Antibody variants against a peptidase S24-like protein

The binder, an antibody Fv, covers a surface made largely of strands and their adjoining loops on a peptidase S24-like protein from Eubacteriales. This surface mixes hydrophobic and aromatic side chains with acidic and basic ones. Every structure and binding effect described here is computed, and none is measured.

Target sequence: MRNTSLEEELRSGKTCVSTTVGDSMEPMLRNRKDTIIIEPVHGRLKRYDLPLYRRPDGKYVLHRILHVKKNGYVICGDNRWWKENVPDEWIVGVVTEFYRGEEHIYITDRKYRLYVHLWCDFFWIRVLILRVKHILQRIKKK

Starting design: VH: QVQLVQSGAEVKKPGSSVKVSCKASGGTFSSADIHWVRQAPGQGLEWIGRIKVSDGETNYNQKFKGRATITADKSTSTAYMELSSLRSEDTAVYYCARTLGIPLSIFGYWGQGTLVTVSS VL: QIQLTQSPSSLSASVGDRVTITCSASSSVSSVYWYQQKPGKAPKAWIYYTSNLVSGVPSRFSGSGSGTDYTLTISSLQPEDFATYYCQQKYVPLVTFGGGTKVEIK

The two are predicted to dock like this:
């Protein structure tokens, strides 16, 4: 994970390319399978945007904006139910396009927008699905 | 490598339609994003639209809304662009194009071009 | 929809000259692409993500810019650089080309 190098390139105004790591943005962005294109940020981000941000502990996170606030955002991973308040100053970059395997996807594609709206706008259904998955995984441990 | 081979030149009358083909070889067609770009004589490049072969999603330049139809046939690895209600100003070379691939989204593969002449 | 305005529309320059072509967007974009086209040929990919040269492009070419203003520069013009150069904004969801800049060798 070369996130310090990515931050330096983004601050210089350059587009960065990275492989996704972790499962927090599944099912859309898959661990170690997909390639994301990260752009510098120009102004405030919008609902459904996918920022790269850095927490005070130095960790870099790629999660989705659920709500825009005056001085920050409410953010959650697509494979998560816990929300995080992220101030503007933590934002390093934003994803504008990606490759899901070999398939090139822009954040403006209709099919992508449908996924994002469904998964974010029906958040309580997401929570139910993820909680059930968690319970079933615990049951199968026998 | 990816190669894009287009159908031959066409002469059409105003009011008719033309359908230009673009056969792809090399690379993976089922995941391709195929674009169509035209160039009138002595003029610049003008984007017409695109198709995402995987799910058939299309996007068009508003200028061509209602006149352009872009399709793809996975079994023959061929994309098509049909332009209806032709006018003399539609006389141009029509290109199909594809991006270089991950992570390069610039159009690196171009067909040889198809001249469409619209004259009465 | 974003408009891209290239200037100049054409220019004449001598071998060895430094040439600069500009591309201005009607609203902010994150990067642009550049294409080289010679008469009778399809365009060739030249510069991607504003400043990165496509493999095989001579190092005398460079790109720069941000926001609304982008440039392509040829540090020392060569006879083979006679062509028309187009900028293109990155796909969102539409593609827009600049009007082109024709570079003629004196």
């Amino acid at each position: 994970m070369r996130n310090t190098s990515l931050e330096e390139e983004l601050r210089s105004g350059k587009t960065c390319v990275s492989t996704t790591v972790g499962d927090s943005m599944e099912p859309m962005l898959r661990n170690r399978k997909d390639t994301i294109i990260i752009e510098p940020v120009h102004g405030r981000l919008k609902r459904y945007d996918l920022p790269l941000y850095r927490r005070p502990d130095g960790k870099y996170v790629l999660h989705r904006i659920l709500h825009v606030k005056k001085n920050g955002y409410v953010i959650c991973g697509d494979n998560r139910w816990w929300k995080e308040n992220v101030p503007d100053e933590w934002i390093v970059g934003v994803v504008t396009e990606f490759y899901r395997g070999e398939e090139h996807i822009y954040i403006t594609d209709r099919k992508y927008r449908l996924y994002v709206h469904l998964w974010c706008d029906f958040f309580w259904i997401r929570v139910l699905i993820l909680r059930v998955k968690h319970i079933l995984q615990r049951i199968k441990k026998k | 490598q990816v190669q894009l081979v287009q159908s031959g030149a066409e002469v059409k009358k105003p009011g008719s339609s033309v359908k230009v083909s673009c056969k792809a070889s090399g690379g993976t067609f089922s995941s391709a994003d195929i674009h169509w770009v035209r160039q009138a004589p002595g003029q610049g490049l003008e984007w017409i639209g695109r198709i995402k072969v995987s799910d058939g999603e299309t996007n068009y330049n508003q200028k061509f809304k209602g006149r352009a139809t872009i399709t793809a046939d996975k079994s023959t690895s061929t994309a098509y662009m049909e332009l209806s209600s032709l006018r003399s100003e539609d006389t141009a070379v029509y290109y199909c194009a594809r991006t270089l691939g991950i992570p390069l989204s610039i159009f690196g593969y171009w067909g040889q071009g198809t001249l469409v002449t619209v004259s009465s | 929809q974003i408009q891209l305005t290239q200037s100049p529309s054409s220019l004449s320059a001598s071998v060895g000259d430094r040439v600069t072509i500009t591309c201005s967007a009607s609203s902010s974009v994150s990067s642009v692409y550049w294409y080289q086209q010679k008469p009778g040929k399809a365009p060739k990919a030249w510069i991607y993500y504003t400043s990165n040269l496509v493999s095989g492009v001579p190092s005398r070419f460079s790109g720069s810019g941000s926001g609304t203003d982008y440039t392509l520069t040829i540090s020392s013009l060569q006879p083979e650089d006679f062509a028309t150069y187009y900028c293109q904004q990155k796909y969102v969801p539409l593609v827009t080309f600049g009007g082109g800049t024709k570079v003629e060798i004196k």

Binder residues are labelled heavy or light and numbered sequentially along each chain, not by an antibody scheme. Each mutant is made from and compared with the working design, the best one so far.

1. Q: What does light V92H do to the strength of the complex? A: Nothing notable is predicted. In CDR-L3, light Val92 only grazes target Thr108, whereas histidine rests against target Tyr106 and hydrogen-bonds to Thr108 and Asp109. The new bonds may merely repay the cost of taking polar groups out of water. Valine stays.

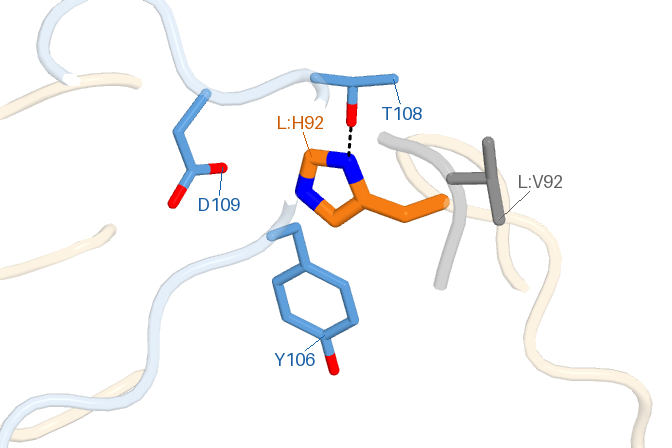
Light V92H beside target Tyr106, Thr108 and Asp109, with the old side chain gray, the new one orange and target residues blue. Only one of the repeated predictions is pictured each time, with dashes for its possible hydrogen bonds; the text counts only contacts that most of the models share.

2. Q: Can you tell me whether heavy P103I helps or damages the interface? A: Predicted binding suffers badly. Heavy Pro103 in CDR-H3 sits against Val17 on a target strand, and with isoleucine no reliable bound arrangement emerges. The bulkier, branched side chain may not fit there, despite its hydrophobic partner. The mutation is dropped.

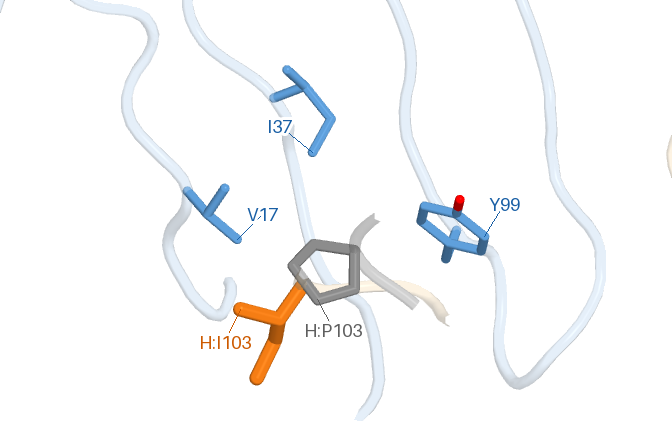
Heavy P103I with target Val17, Ile37 and Tyr99.

3. Q: How does heavy E57D stack up against the working design on binding? A: Roughly level, as modelled. Heavy Glu57 in CDR-H2 touches target Asp109 and Arg110 and hydrogen-bonds to the Arg110 backbone. The shorter aspartate keeps the Arg110 contacts and stops packing against Asp109, but remains near its like charge. Elsewhere, heavy Asp33 and Asp55 gain hydrogen bonds to target Tyr106 and Arg110, respectively, while heavy Ser31 loses contact with target Glu102. These shifts seem to cancel, and glutamate stays.

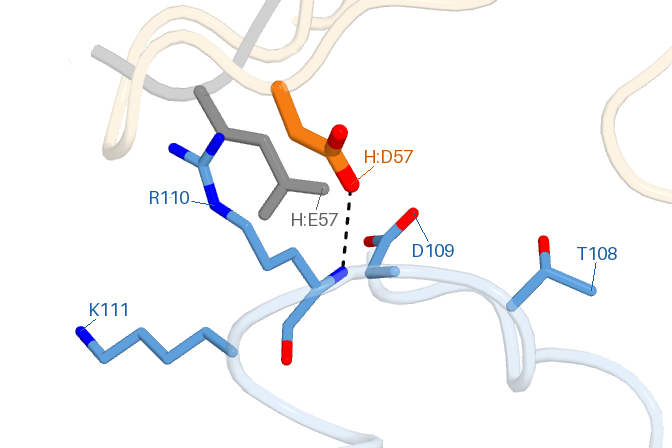
Heavy E57D with target Thr108, Asp109, Arg110 and Lys111.

4. Q: Would you rate light K90D as positive, negative or null for affinity? A: Strongly negative, by prediction. Light Lys90 in CDR-L3 forms a salt bridge with Glu97 on a target strand, and the aspartate mutant cannot be placed on the target with confidence. Reversing the charge probably turns attraction into repulsion. Lysine is retained.

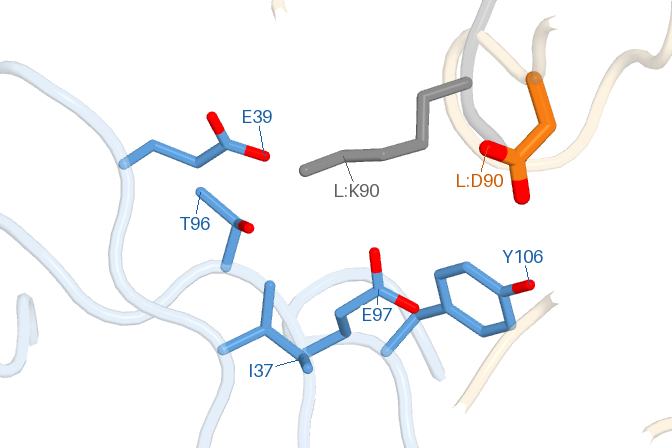
Light K90D with target Ile37, Glu39, Thr96, Glu97 and Tyr106.

5. Q: What happens to binding if we go with light Y49M? A: It is expected to stay roughly unchanged. Light Tyr49 in CDR-L2 leans on target Thr15, and flexible methionine reaches target Val17 and Ile37 as well. Touching more residues brings no clear benefit, perhaps because the ring already covers this patch adequately. Tyrosine stays.

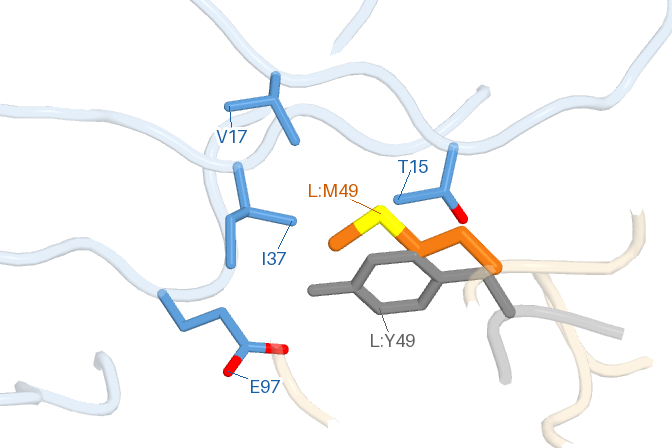
Light Y49M with target Thr15, Val17, Ile37 and Glu97.

6. Q: How does light Y91N affect recognition of the target? A: Predicted recognition improves. Neither tyrosine nor asparagine at this CDR-L3 position makes a lasting target contact, and heavy Lys52 loses its hydrogen bond to the backbone of target His104. The contacts do not explain the gain, though an effect on loop shape is possible. Light Y91N enters the working design.

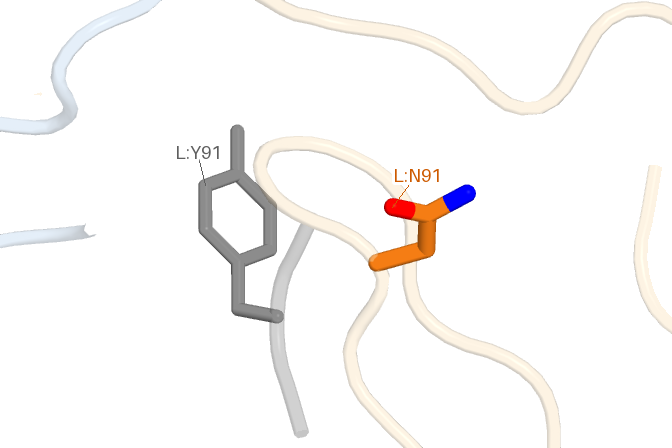
Light Y91N, with the old binder laid onto the new pose and no target residue close enough to draw.

7. Q: What does heavy S54F do to the strength of the complex? A: It weakens the modelled complex greatly. Heavy Ser54 in CDR-H2 hydrogen-bonds to target Glu103, while the phenylalanine mutant yields no trustworthy structure of the complex. A likely reason is that it removes the hydroxyl and pushes a large nonpolar ring against a carboxylate. Serine is retained.

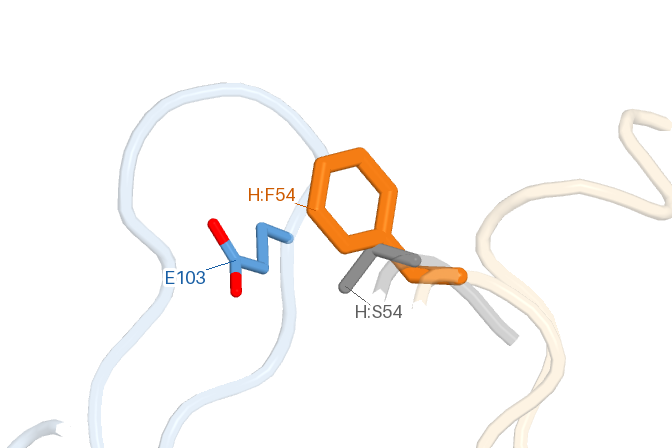
Heavy S54F with target Glu103.

8. Q: Can you tell me whether light S51D helps or damages the interface? A: Predicted binding benefits. Light Ser51 in CDR-L2 hardly reaches Lys14 on a target loop, but aspartate forms a salt bridge with it. Heavy Ile102 also picks up contact with target Glu102. The new charge pair is the most plausible source of the gain, and light S51D is carried forward.

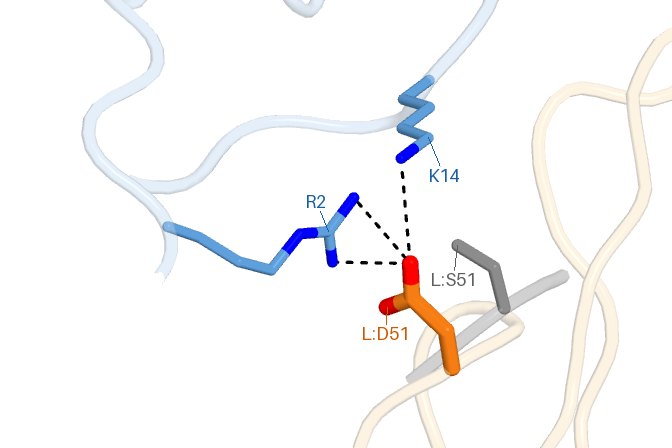
Light S51D with target Arg2 and Lys14.

9. Q: How does light Y49F compare with the working design on binding? A: The two are computed to be about even. Light Tyr49 now lies against both target Thr15 and Val17, and phenylalanine does the same. This suggests that the ring does the work and the hydroxyl adds little. The working design is unchanged.

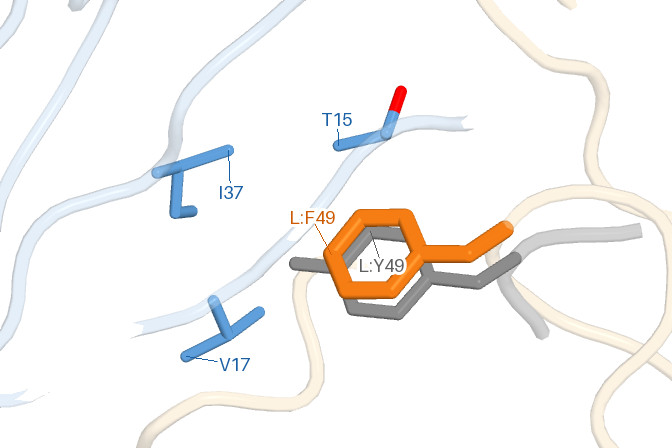
Light Y49F with target Thr15, Val17 and Ile37.

10. Q: Is heavy P103G together with light S28V positive, negative or null for affinity? A: Positive, by prediction. Where heavy Pro103 presses on target Val17, glycine only skims Val17, Thr35, Ile37 and Tyr99. In CDR-L1, light Ser28 scarcely meets target His42, whereas valine packs against it. Glycine may let CDR-H3 settle more comfortably, and valine may add useful nonpolar contact, but neither is tested alone, so the credit cannot be assigned. Both are carried forward.

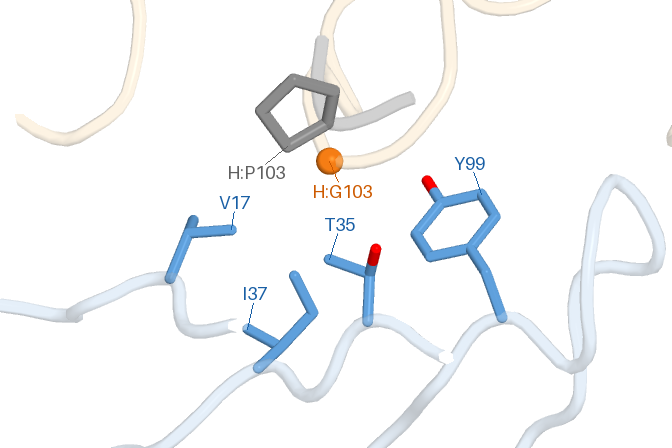
Heavy P103G with target Val17, Thr35, Ile37 and Tyr99.

11. Q: What happens to binding if we go with heavy I102L and light K90R? A: It is predicted to get weaker. Heavy Ile102 in CDR-H3 contacts target Thr35, Tyr99 and Glu102, and leucine keeps only Glu102. Light Arg90 preserves lysine's salt bridge to target Glu97 and adds a hydrogen bond to target Tyr106. The lost packing looks the likelier cause, since leucine branches at a different carbon, but the pair leaves that unproven. Neither is kept.

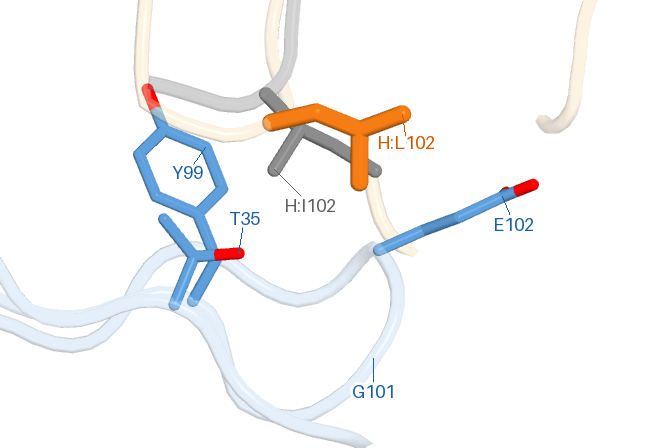
Heavy I102L with target Thr35, Tyr99, Gly101 and Glu102.

12. Q: Does light Y49F, made in the current working design, change recognition of the target? A: No, modelled recognition is essentially unaffected. Either ring rests on target Thr15 and Val17. A hydrogen bond from heavy Ser105 to target Tyr99 disappears, at no evident cost. Tyrosine again stays.

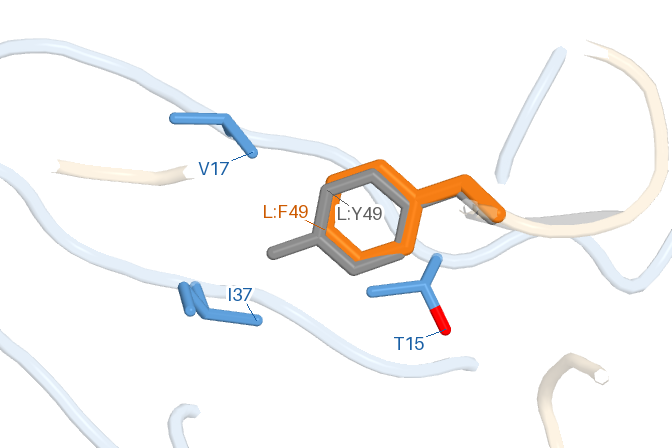
Light Y49F beside target Thr15, Val17 and Ile37.

13. Q: What do heavy G103L and light D51G do to the strength of the complex? A: They weaken it sharply in the prediction. Beforehand, heavy Gly103 brushes target Val17, Thr35, Ile37 and Tyr99, and light Asp51 pairs with target Lys14. Afterwards, no dependable binding mode is found. Leucine may crowd the strand surface, while glycine removes the charge that pairs with the lysine. Either or both could be responsible, and both are dropped.

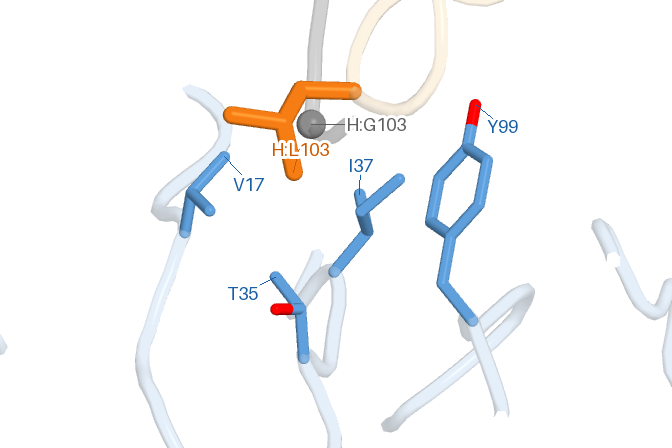
Heavy G103L with target Val17, Thr35, Ile37 and Tyr99.

14. Q: Can you tell me whether heavy G103S helps or damages the interface? A: Predicted binding suffers. Serine packs against target Val17, where glycine makes only glancing contact with that residue and its neighbours. A hydroxyl may be poorly suited to this largely nonpolar patch, or CDR-H3 may need glycine's small size and backbone freedom. Glycine stays.

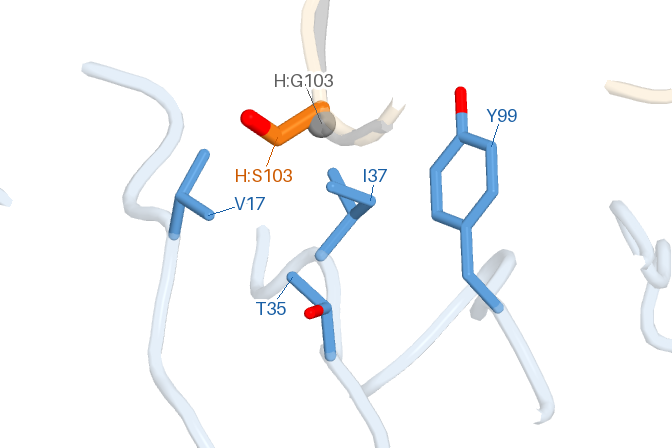
Heavy G103S with target Val17, Thr35, Ile37 and Tyr99.

The best design overall is mutant 10, which carries heavy P103G and light S28V, S51D and Y91N. It is predicted to bind far better than the starting design, and its interface is modelled with moderate confidence.

Final design: VH: QVQLVQSGAEVKKPGSSVKVSCKASGGTFSSADIHWVRQAPGQGLEWIGRIKVSDGETNYNQKFKGRATITADKSTSTAYMELSSLRSEDTAVYYCARTLGIGLSIFGYWGQGTLVTVSS VL: QIQLTQSPSSLSASVGDRVTITCSASSVVSSVYWYQQKPGKAPKAWIYYTDNLVSGVPSRFSGSGSGTDYTLTISSLQPEDFATYYCQQKNVPLVTFGGGTKVEIK

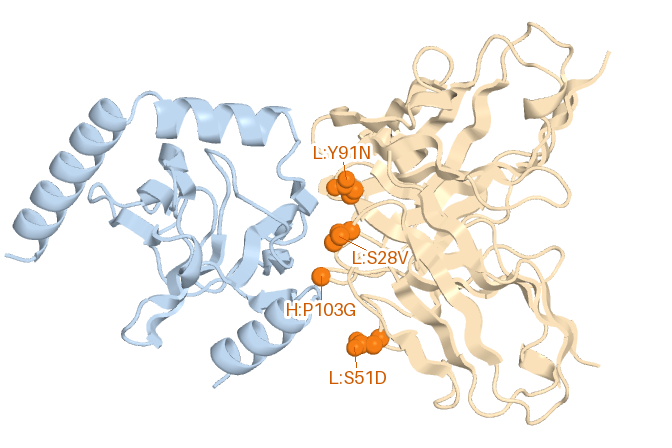
The whole final complex, with the target pale blue, the binder pale orange and side chains that differ from the start as orange spheres.

Against this target, the predictions favor positive charges and hydrogen-bond donors facing its acidic residues. Light Lys90 pairs with target Glu97, heavy Arg50 with target Asp109, and heavy Lys52 with target Glu103 and Asp109. Small hydroxyl side chains complete the pattern: heavy Ser54 bonds to target Glu103, and heavy Thr28 and Ser31 to target Glu102. Target Lys14 is best met by an acid at light 51.

On the more nonpolar strand surface, the predictions favor isoleucine at heavy 102, against target Thr35 and Tyr99, and glycine at heavy 103. Light 49 accepts tyrosine, phenylalanine or methionine over target Thr15 and Val17, and valine at light 28 meets target His42. The evidence for heavy Ile102 and light Val28 comes only from paired mutations. Asparagine is preferred to tyrosine at light 91, without steady target contact.

The predictions argue against an acid at light 90, a bulky ring at heavy 54, and large side chains or even serine at heavy 103. Extra contacts alone, as with histidine at light 92 or methionine at light 49, are not enough to improve expected binding.